Redesigning a two-helix minibinder against a Gnk2-like domain

Target, a Gnk2-like domain-containing protein from the Heliantheae alliance: MVRYADNPNFGNIAEWGWFTPSATHAPTPANAGELEKALNDLSNQLKEKAKGVNNNRYGTGSINYGPGSKTLYAAMQCTRGMAIEECVKCLSDATNEIHKCCSKLRKTGGIVLSNKCSYWYEHFKFFP
Starting binder, a 63-residue minibinder: NKEIKEIKKKIKELEKELEKLEKLMRVVRDSADDDEDSRQYRILERYYRRAREELEEAKAKLQ

The two are predicted to dock like this:
């Protein structure tokens, strides 16, 4: 007999790869909520860039946040040739995943990735 | 002696990080076929190089 039940929000990310370094040169973010909000705001900005014809499913950007006006840098990427709607959905899911591995734990940087898309952030500029 | 314990703990953590990065890099490389896969690999490679540098620095403190 097989049972189906909705899986509530477990922190298992087996379908997503992720990495966050334990050793960093940047100060630990003091407020996880401010970091999470900044990543949500960046996610919205980067999704719009990834939808643009000139960006080829790729977006980079930065945002100032929190006390002291810290700068957060991020990039989002979808697989080439992916439909725009699928890309936006994947990037929305990646935003949820990067909170689980990284921003909720006040990590200064990290990446989540699947076979469809990725979301990467740091407190230093890593793109041209 | 507490300092030596902390350094050895950091070494073990870095070795685990390198192992995780090697597995992720292998998966990405085996699936890679264009520029977007290359970007993910370069991100992981950057993390790998940094972790290796930190490991070498930590090992040097034990000598």
């Amino acid at each position: 007999m097989v049972r189906y039940a909705d899986n509530p929000n477990f922190g298992n990310i087996a379908e997503w790869g992720w990495f966050t370094p334990s050793a960093t040169h940047a100060p630990t973010p003091a407020n996880a909520g401010e970091l999470e909000k900044a990543l949500n705001d960046l996610s919205n900005q980067l999704k719009e860039k990834a939808k643009g014809v000139n960006n080829n499913r790729y977006g980079t950007g930065s945002i100032n946040y929190g006390p002291g006006s810290k700068t957060l840098y991020a990039a989002m990427q979808c697989t080439r040739g992916m439909a725009i709607e699928e890309c936006v959905k994947c990037l929305s899911d990646a935003t949820n995943e990067i909170h689980k591995c990284c921003s909720k734990l006040r990590k200064t940087g990290g990446i989540v990735l699947s076979n469809k898309c990725s979301y990467w952030y740091e407190h230093f500029k890593f793109f041209p | 002696n507490k300092e030596i314990k902390e350094i050895k703990k950091k070494i073990k953590e870095l070795e685990k990080e390198l192992e995780k990065l090697e597995k992720l890099m292998r998966v990405v490389r085996d699936s890679a076929d264009d520029d977007e896969d290359s970007r993910q690999y370069r991100i992981l490679e950057r993390y790998y190089r940094r972790a290796r540098e930190e490991l070498e620095e930590a090992k040097a403190k034990l000598q």

The site on the target was built largely from β-strands and was rich in aromatic residues: W18 and F19 on one stretch, Y58 and Q77 on others, and I111, L113, W120 and E122 on the strands beside them. Loop residues P21, S22 and A23 lay along one edge. The binder met this surface with two helices. From helix 1, E17 hydrogen-bonded to target S22, K20 to the backbone of target W18, and L21 packed on target F19. From helix 2, I43 sat on target I111 and W120, while Y47 combined packing with hydrogen bonds to target W120 and E122. Structures and outcomes alike were computed from models and interface scores; nothing here was measured at the bench.

Each candidate below carried two substitutions in the incumbent, the best design up to that point.

1. The first candidate was E17M/R46H. In the starting design, E17 packed on target F19 and hydrogen-bonded to the side chain and backbone of S22; R46 made only slight contact with target W120, F124 and F126. The pair was expected to hurt badly, and the starting design stayed the incumbent. The model gave no reliable placement for either new residue. Methionine cannot replace the charged hydrogen bonds of E17, which may be part of the reason.

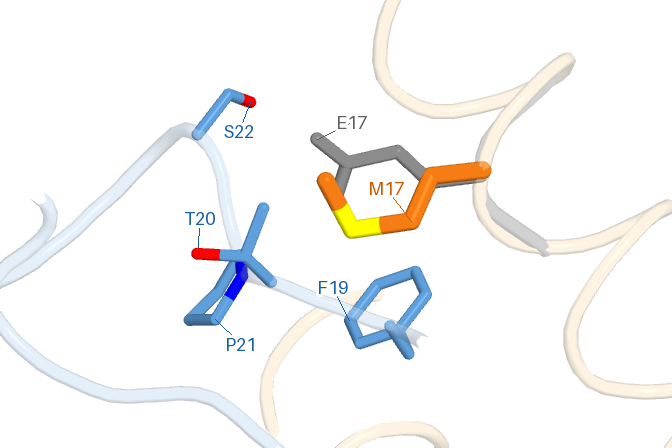
Binder E17M beside target F19, P21 and S22, with the old side chain in gray, the new one in orange and the target in blue, laid onto the earlier pose. Dashes in these pictures mark polar contacts in a single prediction; the text goes by what most predictions agree on, which may be fewer bonds.

2. Next came L24A/E36D. L24 lightly touched target G17, W18 and F19, and E36, in the loop between the helices, packed on target Q77, T79 and R80 and hydrogen-bonded to the backbone of R80. Predicted affinity fell sharply, so the incumbent was kept. No dependable pose emerged. Aspartate keeps the charge of E36 but is shorter, and alanine is smaller than leucine; either loss of reach could have mattered.

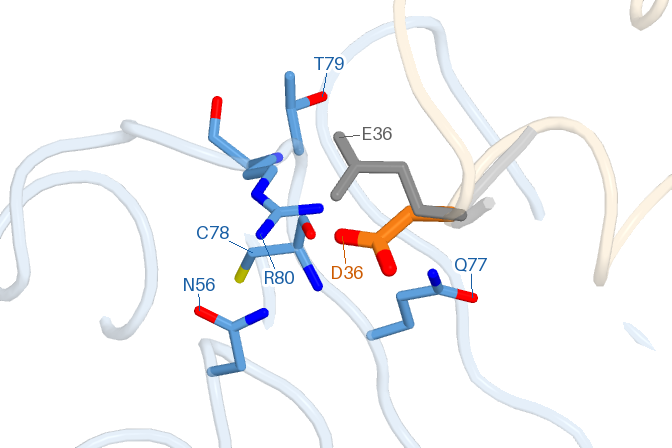
Binder E36D laid onto the earlier pose, near target Q77, T79 and R80.

3. E17D/L24I altered the S22-bonding glutamate and the lightly touching L24 together. This candidate, too, was predicted to be far weaker than the incumbent, which did not change. Both substitutions were conservative, one keeping the negative charge and the other the hydrophobic character. With no trustworthy pose to inspect, the contacts do not explain the size of the drop.

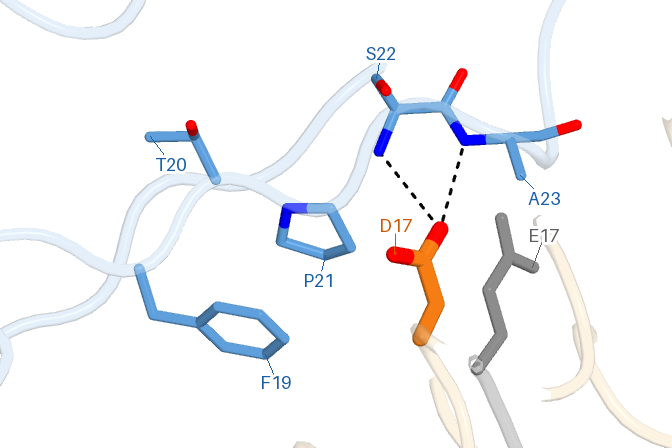
Binder E17D near target F19, P21, S22 and A23.

4. In E17R/I43V, the first substitution reversed the charge at the residue bonded to target S22, and the second trimmed a side chain packed on target I111 and W120. A steep loss of predicted affinity followed, and the incumbent stood. The binder took up a different pose, in which R17 packed on target W18 and hydrogen-bonded to its backbone, while V43 packed on W120 and F124. The contacts to S22 were gone, plausibly because arginine brought the opposite charge.

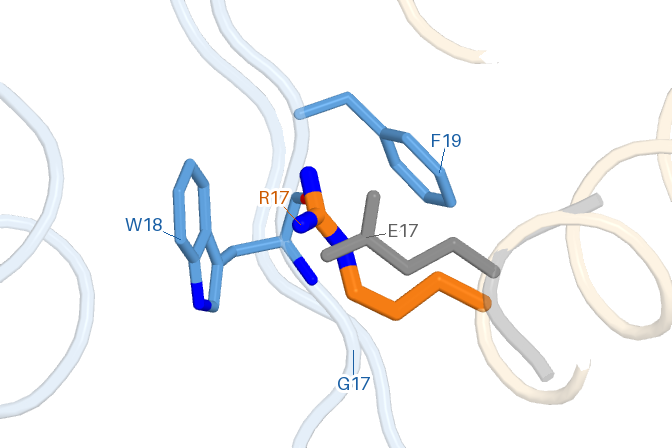
Binder E17R near target G17, W18 and F19, with the old binder laid onto the new pose.

5. E17S/Y47V changed both helices. Y47 packed on target F19, P21, I111 and E122, and hydrogen-bonded to W120, E122 and the backbone of G110. The candidate was expected to be much worse, leaving the incumbent in place. Neither new residue had a reliable position. Valine has no polar group with which to replace the tyrosine's hydrogen bonds, a likely contributor.

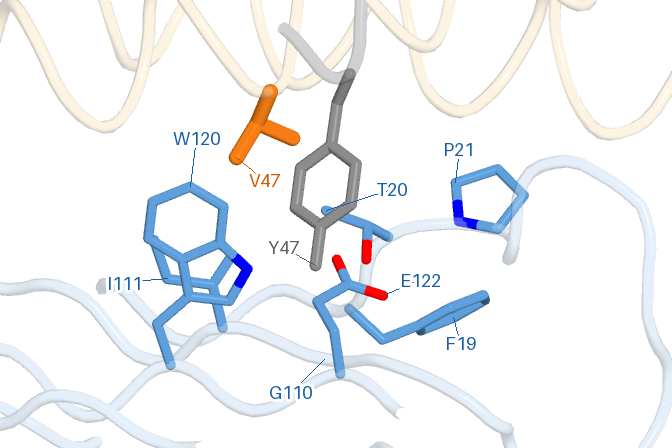
Binder Y47V near target F19, G110, W120 and E122.

6. L21D/E36R put a charge where L21 had packed on target F19, and reversed the charge at E36, which had contacted target Q77, T79 and R80. Predicted affinity dropped heavily and the incumbent was retained. The model offered no firm pose. An aspartate facing an aromatic ring is a poor exchange for leucine, though the paired change at position 36 may share the blame.

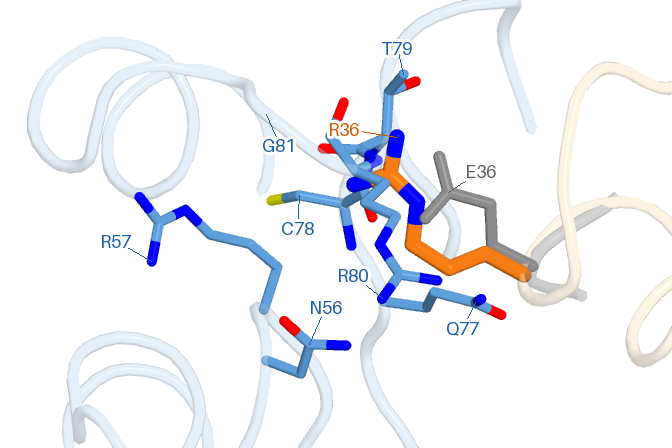
Binder E36R laid onto the earlier pose, near target Q77, T79 and R80.

7. K20G/Y47H removed the lysine that packed on target W18 and hydrogen-bonded to its backbone, and replaced the tyrosine that reached target W120 and E122. The result was again predicted to be far weaker, so the incumbent held. No settled placement was found. Glycine has no side chain with which to make K20's contacts, which probably accounts for some of the loss.

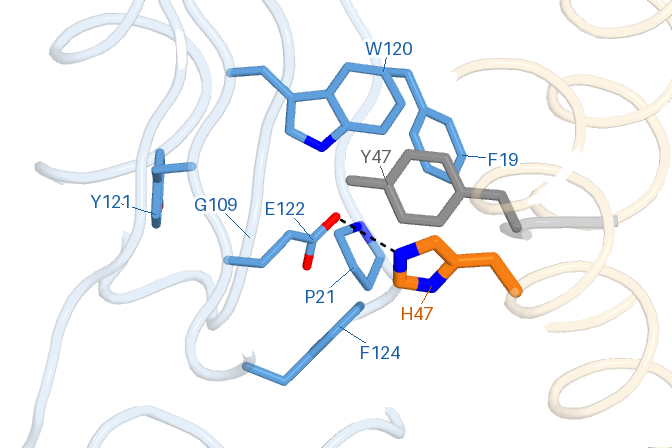
Binder Y47H near target F19, P21, W120 and E122.

8. L21I/I43L exchanged one branched hydrophobic residue for another at two places: L21, on target F19, and I43, on target I111 and W120. The pair was expected to do serious harm, and the incumbent was unchanged. Polarity and size were nearly preserved, and the pose was unreliable, so the contacts give no clear reason.

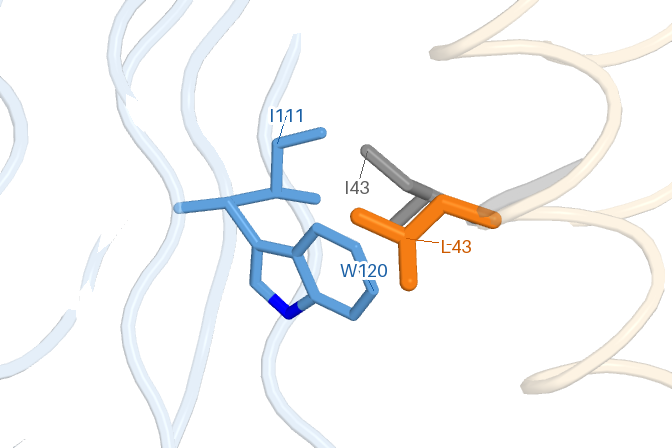
Binder I43L laid onto the earlier pose, near target I111 and W120.

9. E17D/R39L returned to aspartate at the S22-bonding position and replaced R39, which had packed on target Y58. Predicted affinity rose, and this candidate became the incumbent. D17 kept both hydrogen bonds to S22 and packed on F19 and S22. L39 packed on Y58 and Q77, K20 now also met F19, and Q40 hydrogen-bonded to the backbone of S114. E36 lost several contacts, including its hydrogen bond at R80. Leucine may suit the neighborhood of Y58 better than a charged arginine, but the pair does not separate the two effects.

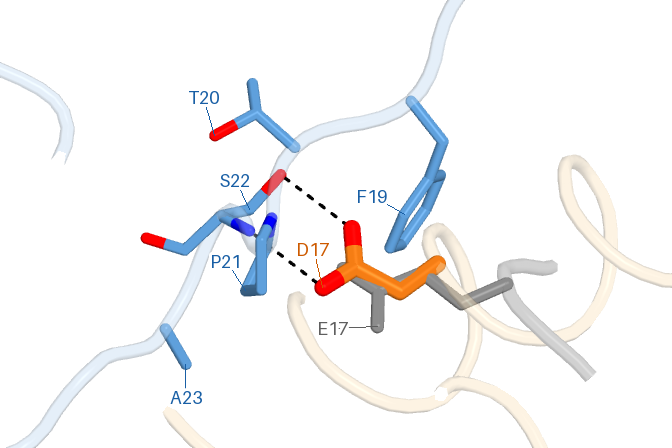
Binder E17D near target F19, P21, S22 and A23.

10. E13V/D17N was built on that new incumbent. E13 barely reached target S22 and A23; D17 held S22 through hydrogen bonds. The candidate was predicted to be much weaker and was not carried forward. The pose shifted, V13 made no steady contact, and N17 packed on F19 without the bonds to S22. Asparagine is close to aspartate in size but uncharged, so the missing charge is a reasonable suspect.

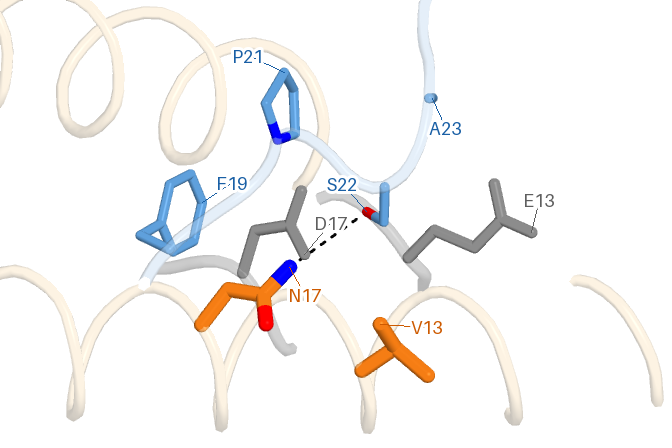
Binder D17N and E13V near target F19, P21, S22 and A23.

11. K10Y/L24F enlarged two residues at the margin: K10, lightly touching target A23 and H25, and L24, lightly touching G17, W18 and F19. Predicted affinity fell a long way, and the incumbent remained. F24 did gain packing on target W16, L113 and S114, but the binder shifted, and Q40 lost its contacts with L113 and S114 while I43 lost I111. The bulkier ring may have forced that trade.

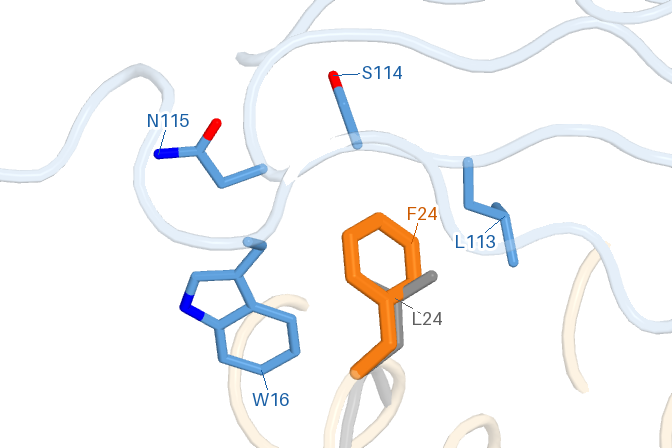
Binder L24F near target W16, L113 and S114, with the old binder laid onto the new pose.

12. D17W/R46L replaced the aspartate bonded to target S22 and the arginine that now packed on target W120 and F124. It was expected to hurt severely, so the incumbent stayed. Neither new side chain could be placed with confidence. Tryptophan is far larger than aspartate and carries no charge to offer S22, a probable handicap.

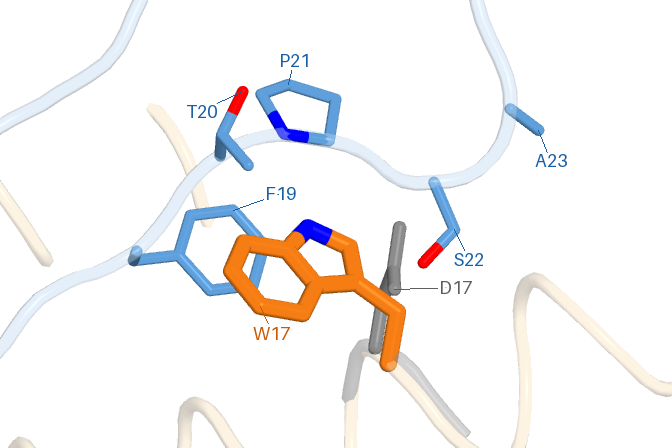
Binder D17W laid onto the earlier pose, near target F19, P21 and S22.

13. V27R/D34F changed two residues, one in helix 1 and one in the loop, that had no steady contact with the target. The pair was expected to help, and it became the incumbent. R27 hydrogen-bonded to the backbone of target E15. The pose shifted, and L39 gained packing on A75 and M76 and a hydrogen bond from its own backbone to Q77. F34 still touched nothing steadily. Arginine's positive charge suits the acidic E15, which makes it the likelier contributor, though the pair was never split.

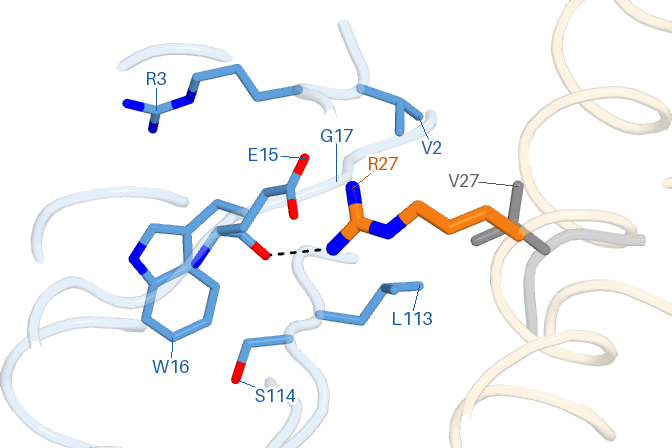
Binder V27R near target E15, W16 and L113.

14. L39F/R46H altered L39, which packed on target A75, M76, Q77 and W120, and R46, which packed on F124. Predicted affinity fell, though less drastically than in the other losing candidates, and the incumbent was kept. F39 regained Y58 but lost M76 and the backbone hydrogen bond to Q77, while H46 had no steady contact. The larger aromatic ring may simply fit less well here.

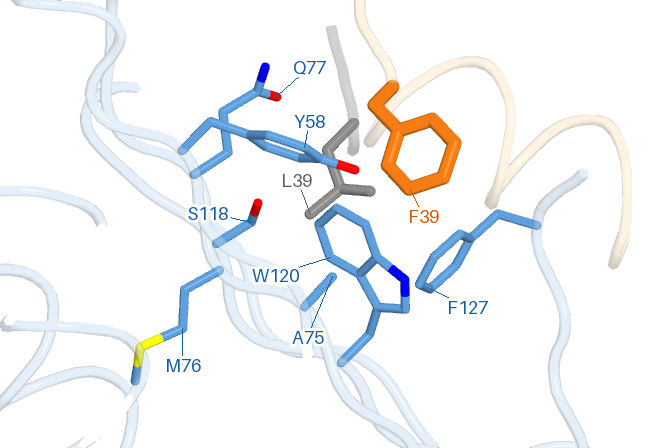
Binder L39F near target Y58, A75, M76, Q77 and W120.

15. L21E/L24V placed a charge at the residue packed on target F19 and shortened the lightly touching L24. The forecast was a very large loss, and the incumbent did not move. The pose was not reliable. As an acidic residue in a greasy contact, E21 is the more obvious problem, but the two changes were not tested apart.

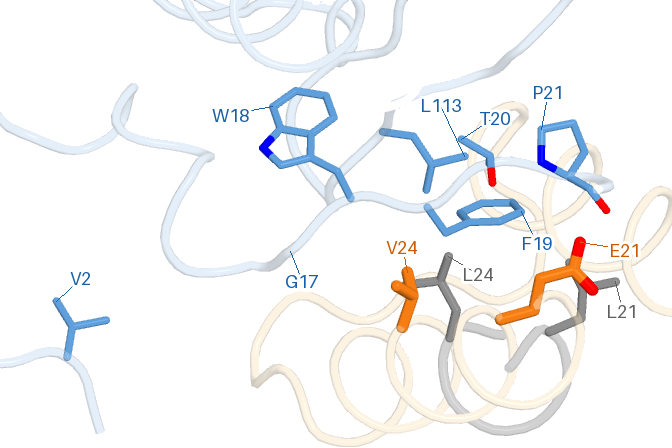
Binder L24V and L21E near target W18, F19 and L113.

16. D17S/Q40M removed the charge beside target S22 and replaced Q40, which packed on target L113 and hydrogen-bonded to the backbone of S114. Predicted affinity collapsed, and the incumbent was retained. S17 packed only on F19; M40 moved to S118 and W120. L44 gained I111, but L39 lost A75, M76 and its backbone bond to Q77. Methionine cannot make the hydrogen bond that Q40 made, which may have contributed.

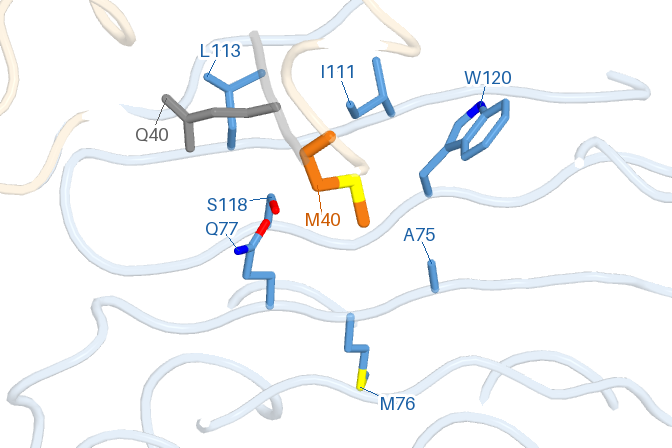
Binder Q40M near target L113, S118 and W120.

17. E13L/I43A exchanged an acidic residue that barely touched target S22 for a hydrophobic one, and cut back I43, which packed on target I111 and W120. Predicted affinity rose, and the candidate became the incumbent. L13 packed on S22, and A43 kept W120 but gave up I111. D17 added P21, and Y47 added packing on E122. The smaller alanine may have let neighboring residues settle closer, although the benefit cannot be assigned to either change alone.

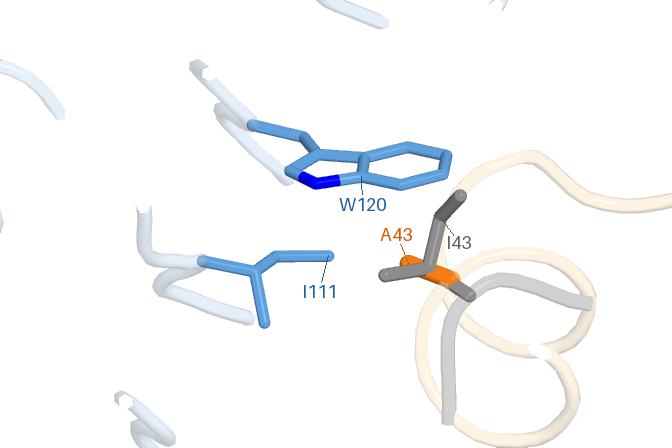
Binder I43A near target I111 and W120.

The best design overall was therefore this last incumbent, carrying E13L, E17D, V27R, D34F, R39L and I43A. It was predicted to bind far better than the starting design, with a confidently modelled interface in which R27 also formed a salt bridge with target E15.

Final binder: NKEIKEIKKKIKLLEKDLEKLEKLMRRVRDSADFDEDSLQYRALERYYRRAREELEEAKAKLQ

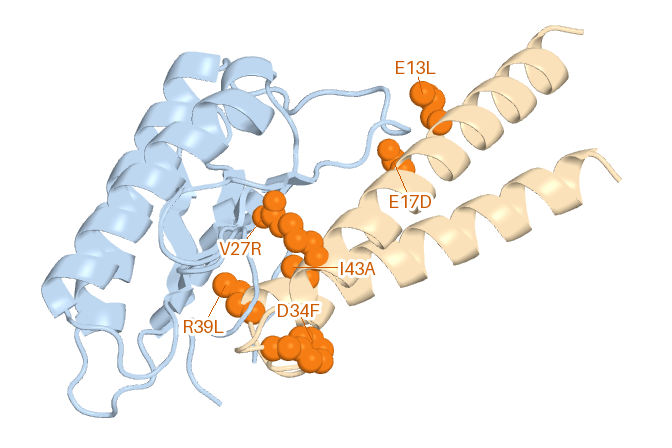
The whole final complex, with the target in pale blue, the binder in pale orange and the side chains that differ from the start as orange spheres.

What this target wants from a binder, as far as the predictions show, is an acidic residue at 17 to hold S22. Every candidate with a non-acidic residue there lost heavily, although always with a second change, and E17D itself failed once beside L24I. Position 20 favors lysine, for the W18 backbone, and position 47 favors tyrosine, which joins aromatic packing to hydrogen bonds at W120 and E122. Leucine is the safest choice at 21, against F19; acidic replacements and even isoleucine appeared only in losing pairs. The same caution covers L24, where smaller, branched and aromatic substitutes all came with losses.

On the second helix, the predictions favor leucine at 39, near Y58 and Q77, over arginine or phenylalanine, and glutamine at 40, for the S114 backbone. Alanine at 43 was carried forward, whereas valine and leucine there were seen only in losing pairs from the starting design. R46 is best left alone, since histidine and leucine brought no gain. At the edges, arginine at 27 answers the acidic E15, and leucine at 13 can reach S22; F34 has no contact to explain any benefit. The things to avoid are losing the negative charge at 17, placing acids against F19, and giving up polar groups that hold the target's backbone. Because the substitutions always came in pairs, these remain preferences to be tested one at a time.